The starting design is an antibody Fv set against a mostly helical face of the pyrin domain of rat pyrin. All structures and binding effects described here are inferred by computation, not observed.

Target sequence: MANTRVDHLLNTLEELLPYELEKFKFKLHTTSLEKGHSRIPLSLVKMARPIKLTRLLLTYYGEEYAVRLTLQILRATNQRQLAEELHKATGP

Starting Fv: VH: QVQLVQSGAEVKKPGASVKVSCKGSGYTFTDSFMHWVRQAPGQRLEWIGEILVLLDITKYNQKFKGRVTLTVDISASTAYMELSSLRSEDTAVYYCARIDVENLYRPFDIWGQGTLVTVSS VL: DVVMTQSPLSLPVTPGEPASISCRSSQSLLHRDGINFLNWYLQKPGQSPQLLIYGASNRASGVPDRFSGSGSGTDFTLKISRVEAEDVGVYYCMQALQRPPTFGQGTKVEIK

Backbone model:
């Protein structure tokens, strides 16, 4: 399906400007995670482009938490429009 | 007060390397990118590269093709730029400048005082 | 790379006169949030550059209100309503939307 959660996460990360993507990675490294989840090693995140970063989020967190965590970070980085679009696209 | 203080002027021969330091104070050093920009005599400002301090993520201007290495020492709140295989056209004033991660809309809001690097035979 | 083009490159002025500097980018600098990633810097003689205007039109802290920026997309202008002696130096526009960040050629403002 062209409109999966994976597609929406990837599209969202691809809309970030280069410096915004680096700020996203900064917040991903520093934000609190829900219990039972491990931090993605920095060595894997450091050079990750949006497609790899999407795969890392899904691998470590699963679709549901990957979306929630991405929304948390987008909101924390003042990416309000991208957060609203991702939330709408992935629905409850 | 937010400040970037750079190391002193250097005179080098062609083929040598130079390492310029840039010490930040008055702000959270790890919440920033450190950028490096140079200005050769009579030339426009030219971006060399950047390092996102906390994550040690570096990006470089391809013009320098592996001659530049950016590093940080977080415990010393100091960024370094090393330029190798120096040529006479590398004679320039080298600046560090920061971007606050929390304010990407104000790039290079603080600059170091500049470090003159002279390359002569 | 995004090419930044300034005009004029040299601007001799008499104190009290207005001054205007143009900057054109080879690509739009307008971001989806309505923000233009166009900045102006002043490099006074013997000093490092200092941030003057960010987001095309916002004055940095401590910058006098005689400085104003305008424009959007690809065409931008810096105006000084009444040039003072301490305003001499080289003015640069810079785009921060795309990597690498790139600067204009500079406009040298000097007293004639």
């Amino acid at each position: 399906m062209a409109n999966t959660r994976v597609d929406h996460l990837l599209n969202t990360l691809e809309e970030l400007l280069p410096y915004e993507l680096e700020k996203f990675k900064f917040k991903l490294h520093t934000t609190s995670l829900e219990k039972g989840h491990s931090r993605i090693p920095l060595s894997l995140v450091k050079m990750a482009r949006p497609i790899k970063l999407t795969r890392l989020l899904l691998t470590y967190y699963g679709e549901e938490y990957a979306v929630r965590l991405t929304l948390q970070i987008l909101r924390a980085t003042n990416q309000r429009q991208l957060a609203e679009e991702l939330h709408k696209a992935t629905g409850p | 007060q937010v400040q970037l203080v750079q190391s002193g002027a250097e005179v080098k021969k062609p083929g040598a390397s130079v390492k310029v330091s840039c010490k930040g104070s008055g702000y959270t050093f790890t919440d920033s990118f450190m950028h490096w920009v140079r200005q050769a005599p009579g030339q426009r400002l030219e971006w060399i590269g950047e390092i996102l301090v906390l994550l040690d993520i570096t990006k470089y201007n391809q013009k320098f093709k592996g001659r530049v290495t950016l590093t940080v020492d977080i415990s010393a709140s100091t960024a370094y730029m090393e330029l190798s295989s120096l040529r006479s056209e590398d004679t320039a004033v080298y600046y560090c400048a920061r971007i606050d991660v929390e304010n990407l809309y104000r790039p290079f809001d603080i600059w170091g005082q500049g470090t003159l690097v002279t390359v002569s035979s | 790379d995004v090419v930044m083009t300034q005009s004029p490159l040299s601007l001799p002025v008499t104190p009290g006169e207005p001054a205007s500097i143009s900057c054109r980018s080879s690509q739009s600098l307008l971001h989806r949030d309505g923000i233009n990633f166009l900045n102006w810097y002043l490099q006074k003689p013997g000093q490092s550059p200092q941030l003057l205007i960010y987001g095309a039109s916002n004055r940095a802290s401590g910058v006098p209100d005689r400085f104003s920026g305008s424009g959007s997309g690809t065409d931008f202008t810096l105006k000084i309503s009444r040039v003072e002696a301490e305003d001499v130096g080289v003015y640069y526009c810079m785009q921060a939307l795309q990597r690498p960040p790139t600067f204009g050629q500079g406009t040298k403002v000097e007293i004639k």

Numbering runs sequentially along each chain, without an antibody scheme. Binder residues are marked VH or VL, and all others belong to the target.

VH Leu52, Leu54 and Leu55 of CDR-H2 gather around target Phe26, while VH Asp56 pairs with Lys46. In CDR-H3, VH Glu102 meets Lys23 and Lys27. The light chain covers Leu17 and extends VL Arg32 toward Glu20.

The first design carries VL p.Arg32Tyr in CDR-L1. The arginine forms a salt bridge with Glu20, hydrogen bonds to Gln79 and the Glu15 backbone, and rests against Leu82. Predicted binding is weaker, so the starting design stays. The tyrosine cannot be placed reliably, but a neutral ring probably cannot replace a flexible cation that donates hydrogen bonds in several directions.

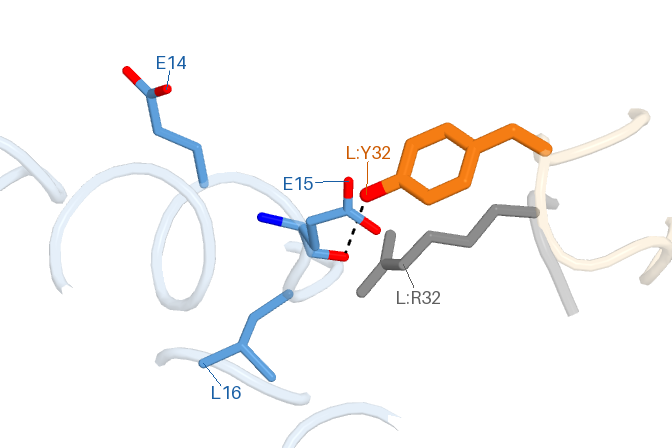
VL p.Arg32Tyr near target Glu14, Glu15 and Leu16, with the old binder laid onto the new pose (old side chain gray, new orange, target blue). Dashes in these pictures mark polar contacts in a single prediction; a bond that most other predictions lack is treated as absent in the text.

VH p.Asn103Ser shortens a CDR-H3 residue that has no consistent contact with the target. The mutation is predicted to be slightly deleterious and is dropped. Serine only grazes Lys23. Elsewhere, VH Asp31 reaches Phe26, but VH Glu50 loses its hydrogen bond to Tyr19 and VL Arg99 its salt bridge to Glu22, which may outweigh the gains.

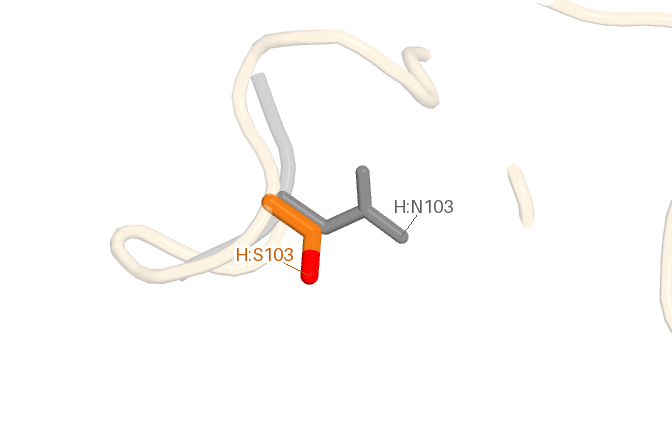
VH p.Asn103Ser, with no target residue near enough to draw.

The next design combines VH p.Leu104Glu with VL p.Phe37Leu, p.Ala60Phe and p.Arg99Tyr. VH Leu104 lies against Tyr19, Glu20 and Lys23, and VL Phe37 against Leu17. VL Ala60, in CDR-L2, makes no lasting contact, while VL Arg99, in CDR-L3, touches Tyr19 and pairs with Glu22. This design is expected to be a stronger binder and becomes the best design so far.

VH Glu104 now meets Asn78 and forms a salt bridge with Arg80, and VL Tyr99 lies against Pro18 and Tyr19. VL Leu37 only brushes Tyr19, and VL Phe60 stays out of the interface. The heavy chain gives up contacts with Tyr19 and gains others with Glu22 and Lys23. The new charge pair and ring packing are plausible contributors, although no mutation is tested alone.

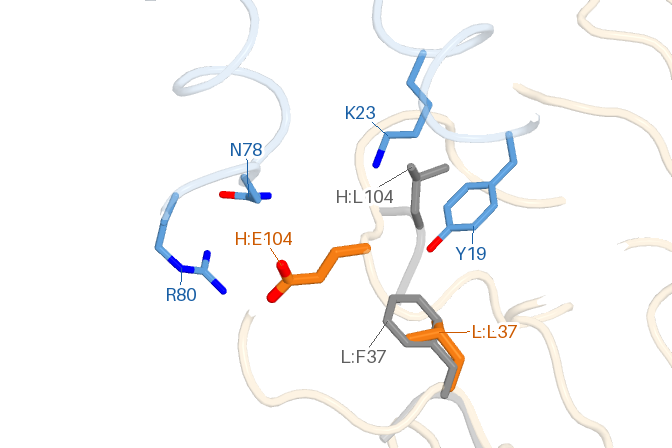
VH p.Leu104Glu and VL p.Phe37Leu with target Tyr19, Lys23, Asn78 and Arg80, the old binder laid onto the new pose.

VH p.Asp31Phe and p.Leu54Phe place aromatic rings in CDR-H1 and CDR-H2. The aspartate skims Phe26, and the leucine sits against Phe26 and His29. The pair is computed to be highly unfavorable and is discarded. No dependable pose emerges, so crowding around Phe26 is only a possible explanation.

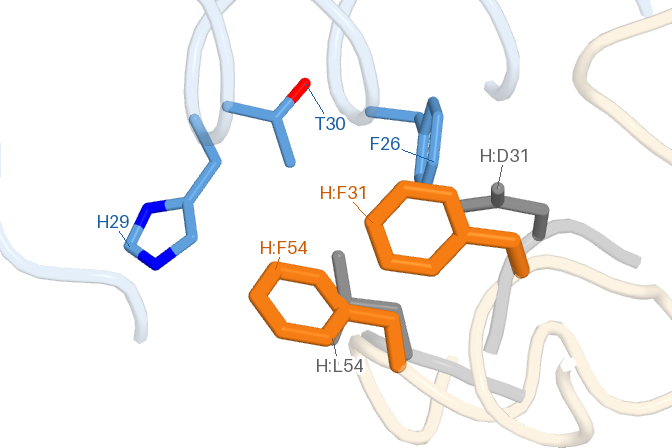
VH p.Leu54Phe and p.Asp31Phe beside target Phe26, His29 and Thr30.

In another design, VH p.Phe33His replaces a CDR-H1 ring lying against Glu22 and Lys23, and VH p.Glu104Asp shortens the acid that meets Asn78 and Arg80. Predicted binding is weaker, and neither mutation is kept. The histidine hydrogen bonds to Glu22, while the aspartate pairs with Lys23 instead of Arg80 and hydrogen bonds to Asn78. CDR-H2 loses some packing against Glu22 and Phe26, perhaps more than the polar contacts repay.

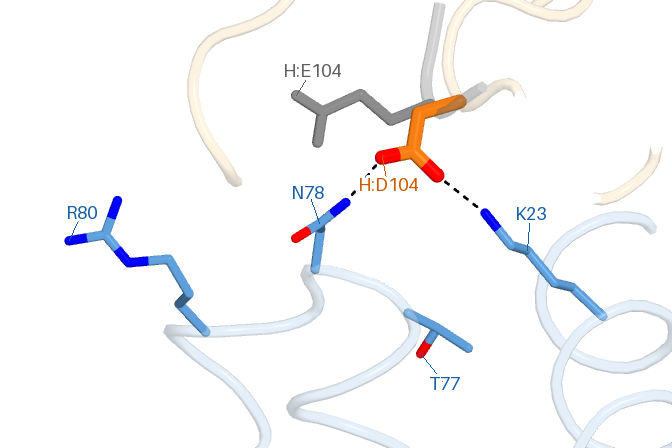
VH p.Glu104Asp among target Lys23, Thr77, Asn78 and Arg80.

VH p.Glu102Asp and p.Tyr105His come next, together with the reversions VL p.Leu37Phe and p.Phe60Ala. VH Glu102 pairs with Lys27 and VL Leu37 brushes Tyr19, while the other two residues have no regular target partner. The combination is predicted to be neutral, leaving the best design so far in place. The shorter acid still reaches Lys27, VL Phe37 settles against Tyr19, and VL Asp33 pairs with Arg80. Lost CDR-H2 contacts with Lys46 and Glu22 may offset the gains.

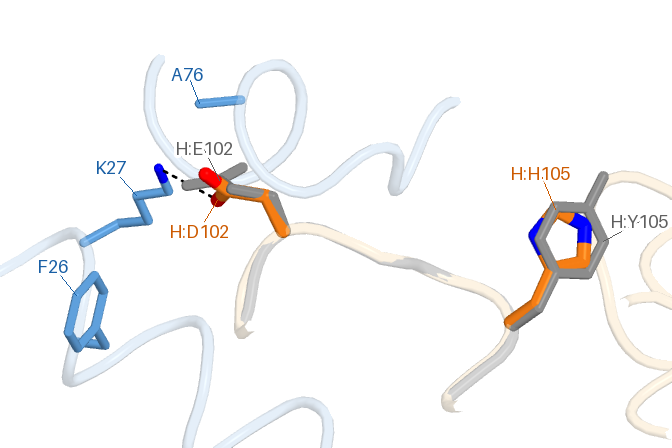
VH p.Glu102Asp and p.Tyr105His with target Phe26, Lys27 and Ala76.

VH p.Ile57Gly removes a CDR-H2 side chain that lies against Glu22 and Lys46. Predicted binding is far weaker, so isoleucine stays. Glycine scarcely reaches Glu22, and the losses spread: VH Phe33 leaves Glu22, and VH Leu52 leaves Phe26. The isoleucine probably covers the aliphatic stems of its charged neighbors and also braces a loop that glycine makes more flexible.

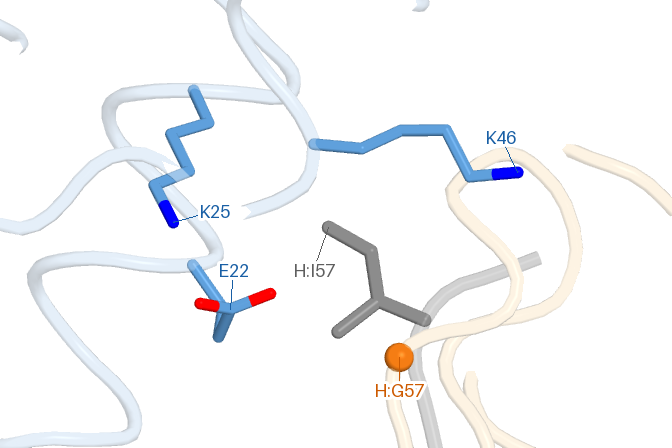
VH p.Ile57Gly beside target Glu22, Lys25 and Lys46.

VL p.Arg32Leu puts a hydrophobic residue in place of the arginine, which here pairs with Glu20, hydrogen bonds to Gln79 and touches Gln81 and Leu82. The design is expected to be a much weaker binder and is set aside. Its pose is uncertain, but leucine, like tyrosine, lacks the positive charge that this site appears to prefer.

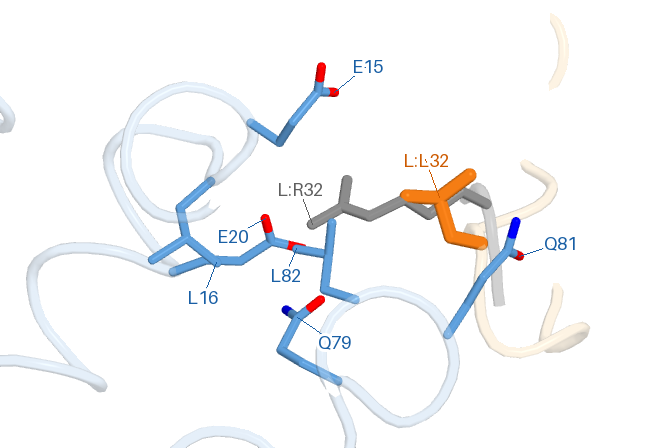
VL p.Arg32Leu with target Glu15, Glu20, Gln79, Gln81 and Leu82.

The next design joins VH p.Asp31Ser and p.Glu102Asp to VL p.Leu37Phe and p.Tyr99Thr. Beforehand, VH Asp31 skims Phe26, VH Glu102 pairs with Lys27, VL Leu37 brushes Tyr19, and VL Tyr99 covers Pro18 and Tyr19. The set is computed to be unfavorable and is not carried forward.

Both VH positions keep their contacts and VL Phe37 meets Tyr19, but VL Thr99 has no stable hold on the target. Because VH Asp102 and VL Phe37 also occur in the neutral combination above, the missing tyrosine ring is the likeliest cause, though its effect is not isolated.

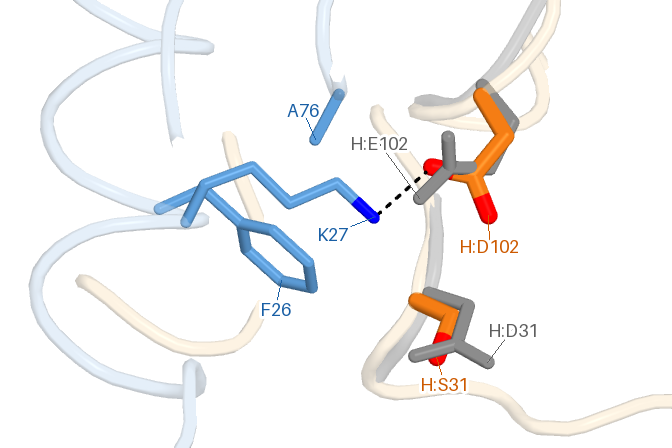
VH p.Glu102Asp and p.Asp31Ser near target Phe26, Lys27 and Ala76.

VH p.Asn103Ser is now made in the best design so far, where the asparagine lightly touches Lys23. The mutation is predicted to be beneficial and is kept. VH Ser103 makes a backbone hydrogen bond with Lys23, while VH Val101 loses its own. This exchange alone does not explain the gain, but serine may better suit the loop now that its neighbor is VH Glu104. The same mutation is slightly deleterious in the starting design, so its predicted effect depends on its background.

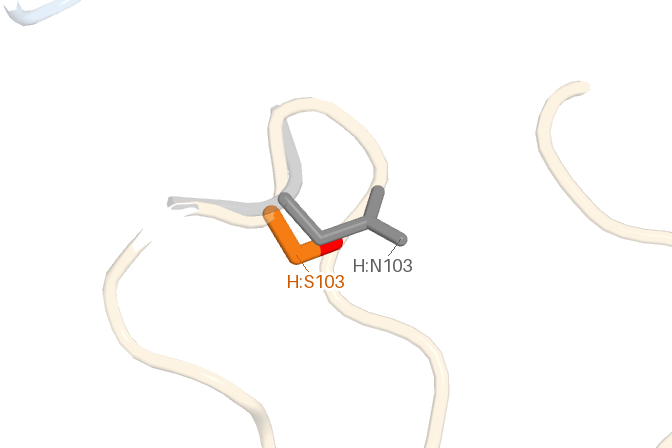
VH p.Asn103Ser in close-up, with no target residue within drawing range.

VH p.Val101Arg is then paired with VL p.Arg32Tyr. The valine rests on Phe26, and the light-chain arginine engages Glu15, Glu20, Gln79, Gln81 and Leu82. Together the mutations are predicted to be strongly deleterious, and both are dropped. The model is too uncertain to assign new contacts. The tyrosine is already unfavorable alone in the starting design, and a new cation near target Lys23 and Lys27 may add to the cost.

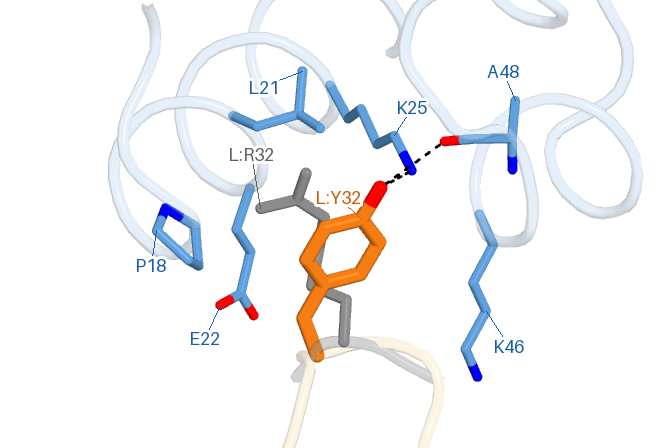
VL p.Arg32Tyr with target Pro18, Leu21, Glu22, Lys25, Lys46 and Ala48, the old binder laid onto the new pose.

Another design combines VL p.Arg32Tyr with VH p.Asp31Ala, p.Phe33Tyr and p.Val101Leu. The arginine has the contacts just described, VH Asp31 skims Phe26, VH Val101 rests on that ring, and VH Phe33 lies against Glu22 and Lys23. Predicted binding is much weaker, so the best design so far stands. With no trustworthy pose, the cost cannot be apportioned, although it fits the other replacements of VL Arg32.

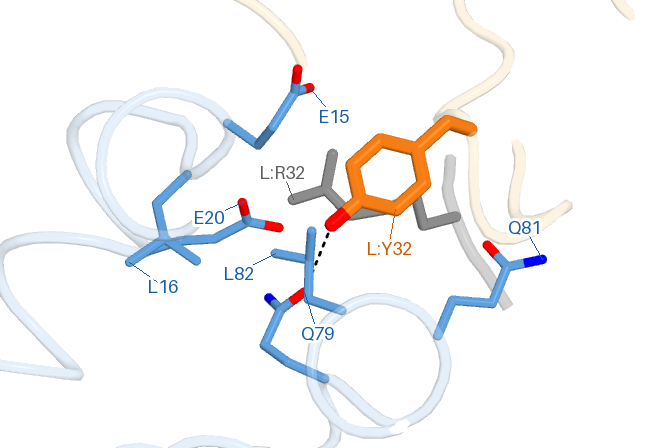
VL p.Arg32Tyr among target Glu15, Glu20, Gln79, Gln81 and Leu82.

VL p.His31Phe changes a CDR-L1 residue that touches Leu17 and Glu20 and hydrogen bonds to the latter. The mutation is computed to be unfavorable, and histidine is retained. Phenylalanine preserves the packing but cannot form the hydrogen bond, and the adjacent VL Arg32 loses hold of Gln79 and Gln81. Despite new contacts elsewhere, a polar ring seems better at positioning this loop.

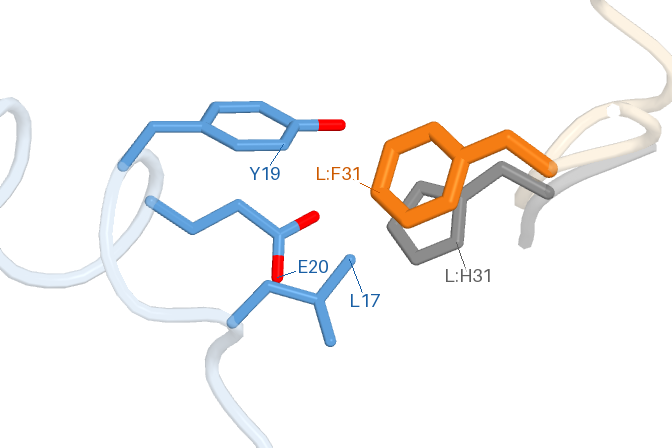
VL p.His31Phe beside target Leu17, Tyr19 and Glu20.

VH p.Tyr105His next accompanies VL p.Asp33Asn. The tyrosine has no persistent target contact, whereas the aspartate lies against Arg80 and hydrogen bonds to the backbone of Arg80 and Gln81. Predicted binding is essentially unchanged, and the pair is not adopted. VL Asn33 merely grazes Asn78. VL Arg32 leaves Glu20, Gln79 and Gln81 for salt bridges with Glu15 and Glu85, which may compensate for the lost bonds.

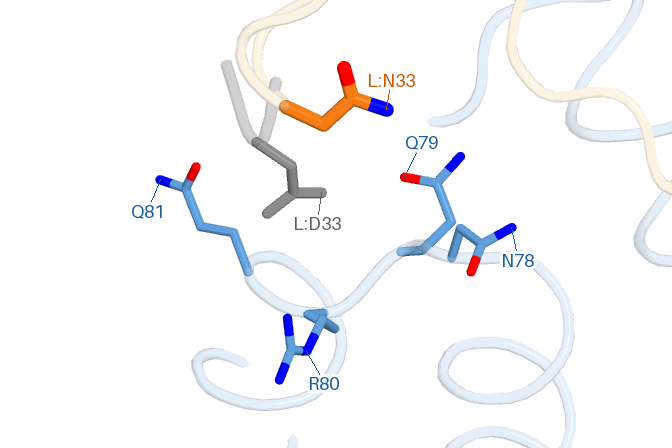
VL p.Asp33Asn with target Asn78, Gln79, Arg80 and Gln81.

VH p.Glu104Gln and VL p.Asp33Glu both alter partners of target Arg80. VH Glu104 forms a salt bridge with it and touches Asn78, while VL Asp33 holds the backbone of Arg80 and Gln81. This design is expected to be a slightly stronger binder, and both mutations are kept. The glutamine gives up the salt bridge but hydrogen bonds to Asn78. The longer VL Glu33 keeps the backbone bonds and also reaches Gln79. A closer fit around this target loop may explain the small joint gain.

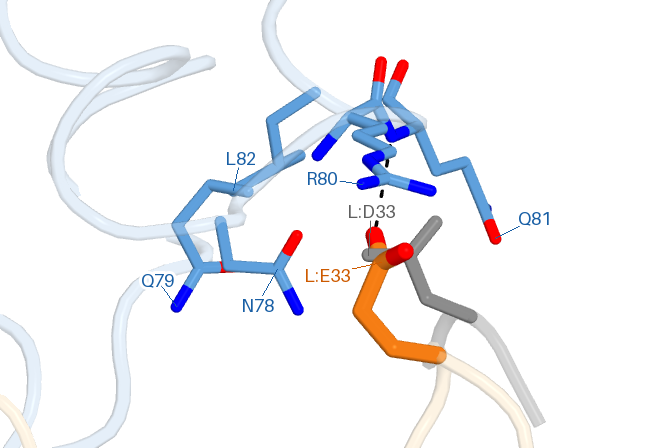
VL p.Asp33Glu alongside target Asn78, Gln79, Arg80, Gln81 and Leu82.

This is the best design overall, with predicted binding far stronger than at the start and a confidently modelled interface. It carries VH p.Asn103Ser and p.Leu104Gln, with VL p.Asp33Glu, p.Phe37Leu, p.Ala60Phe and p.Arg99Tyr.

Final Fv: VH: QVQLVQSGAEVKKPGASVKVSCKGSGYTFTDSFMHWVRQAPGQRLEWIGEILVLLDITKYNQKFKGRVTLTVDISASTAYMELSSLRSEDTAVYYCARIDVESQYRPFDIWGQGTLVTVSS VL: DVVMTQSPLSLPVTPGEPASISCRSSQSLLHREGINLLNWYLQKPGQSPQLLIYGASNRFSGVPDRFSGSGSGTDFTLKISRVEAEDVGVYYCMQALQYPPTFGQGTKVEIK

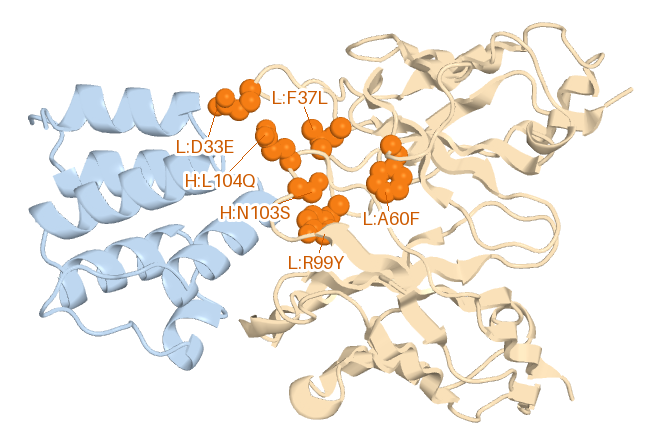
The whole final complex, with the target pale blue, the binder pale orange and side chains that differ from the start as orange spheres.

Against this target, the predictions favor a hydrophobic patch joined to a polar network. VH Leu52, Leu54, Leu55 and Val101 supply aliphatic side chains around Phe26, and VH Phe33 and Ile57 provide nonpolar bulk beside Glu22. Acids at VH 56 and 102 meet Lys46 and Lys27. In CDR-L1, the preferred residues are a hydrogen-bonding histidine at VL 31 and an arginine at VL 32 near Glu20, with a glutamate at VL 33 accepting bonds from the Arg80 and Gln81 backbone. The best design also has an aromatic ring at VL 99 over Pro18 and Tyr19, a long polar side chain at VH 104 beside Asn78 and, in that setting, a serine at VH 103.

The predictions argue against replacing VL Arg32 with tyrosine or leucine, reducing VH Ile57 to glycine, or making the ring at VL 31 nonpolar. On the evidence of combined mutations only, they also discourage paired phenylalanines at VH 31 and 54 and loss of the ring at VL 99.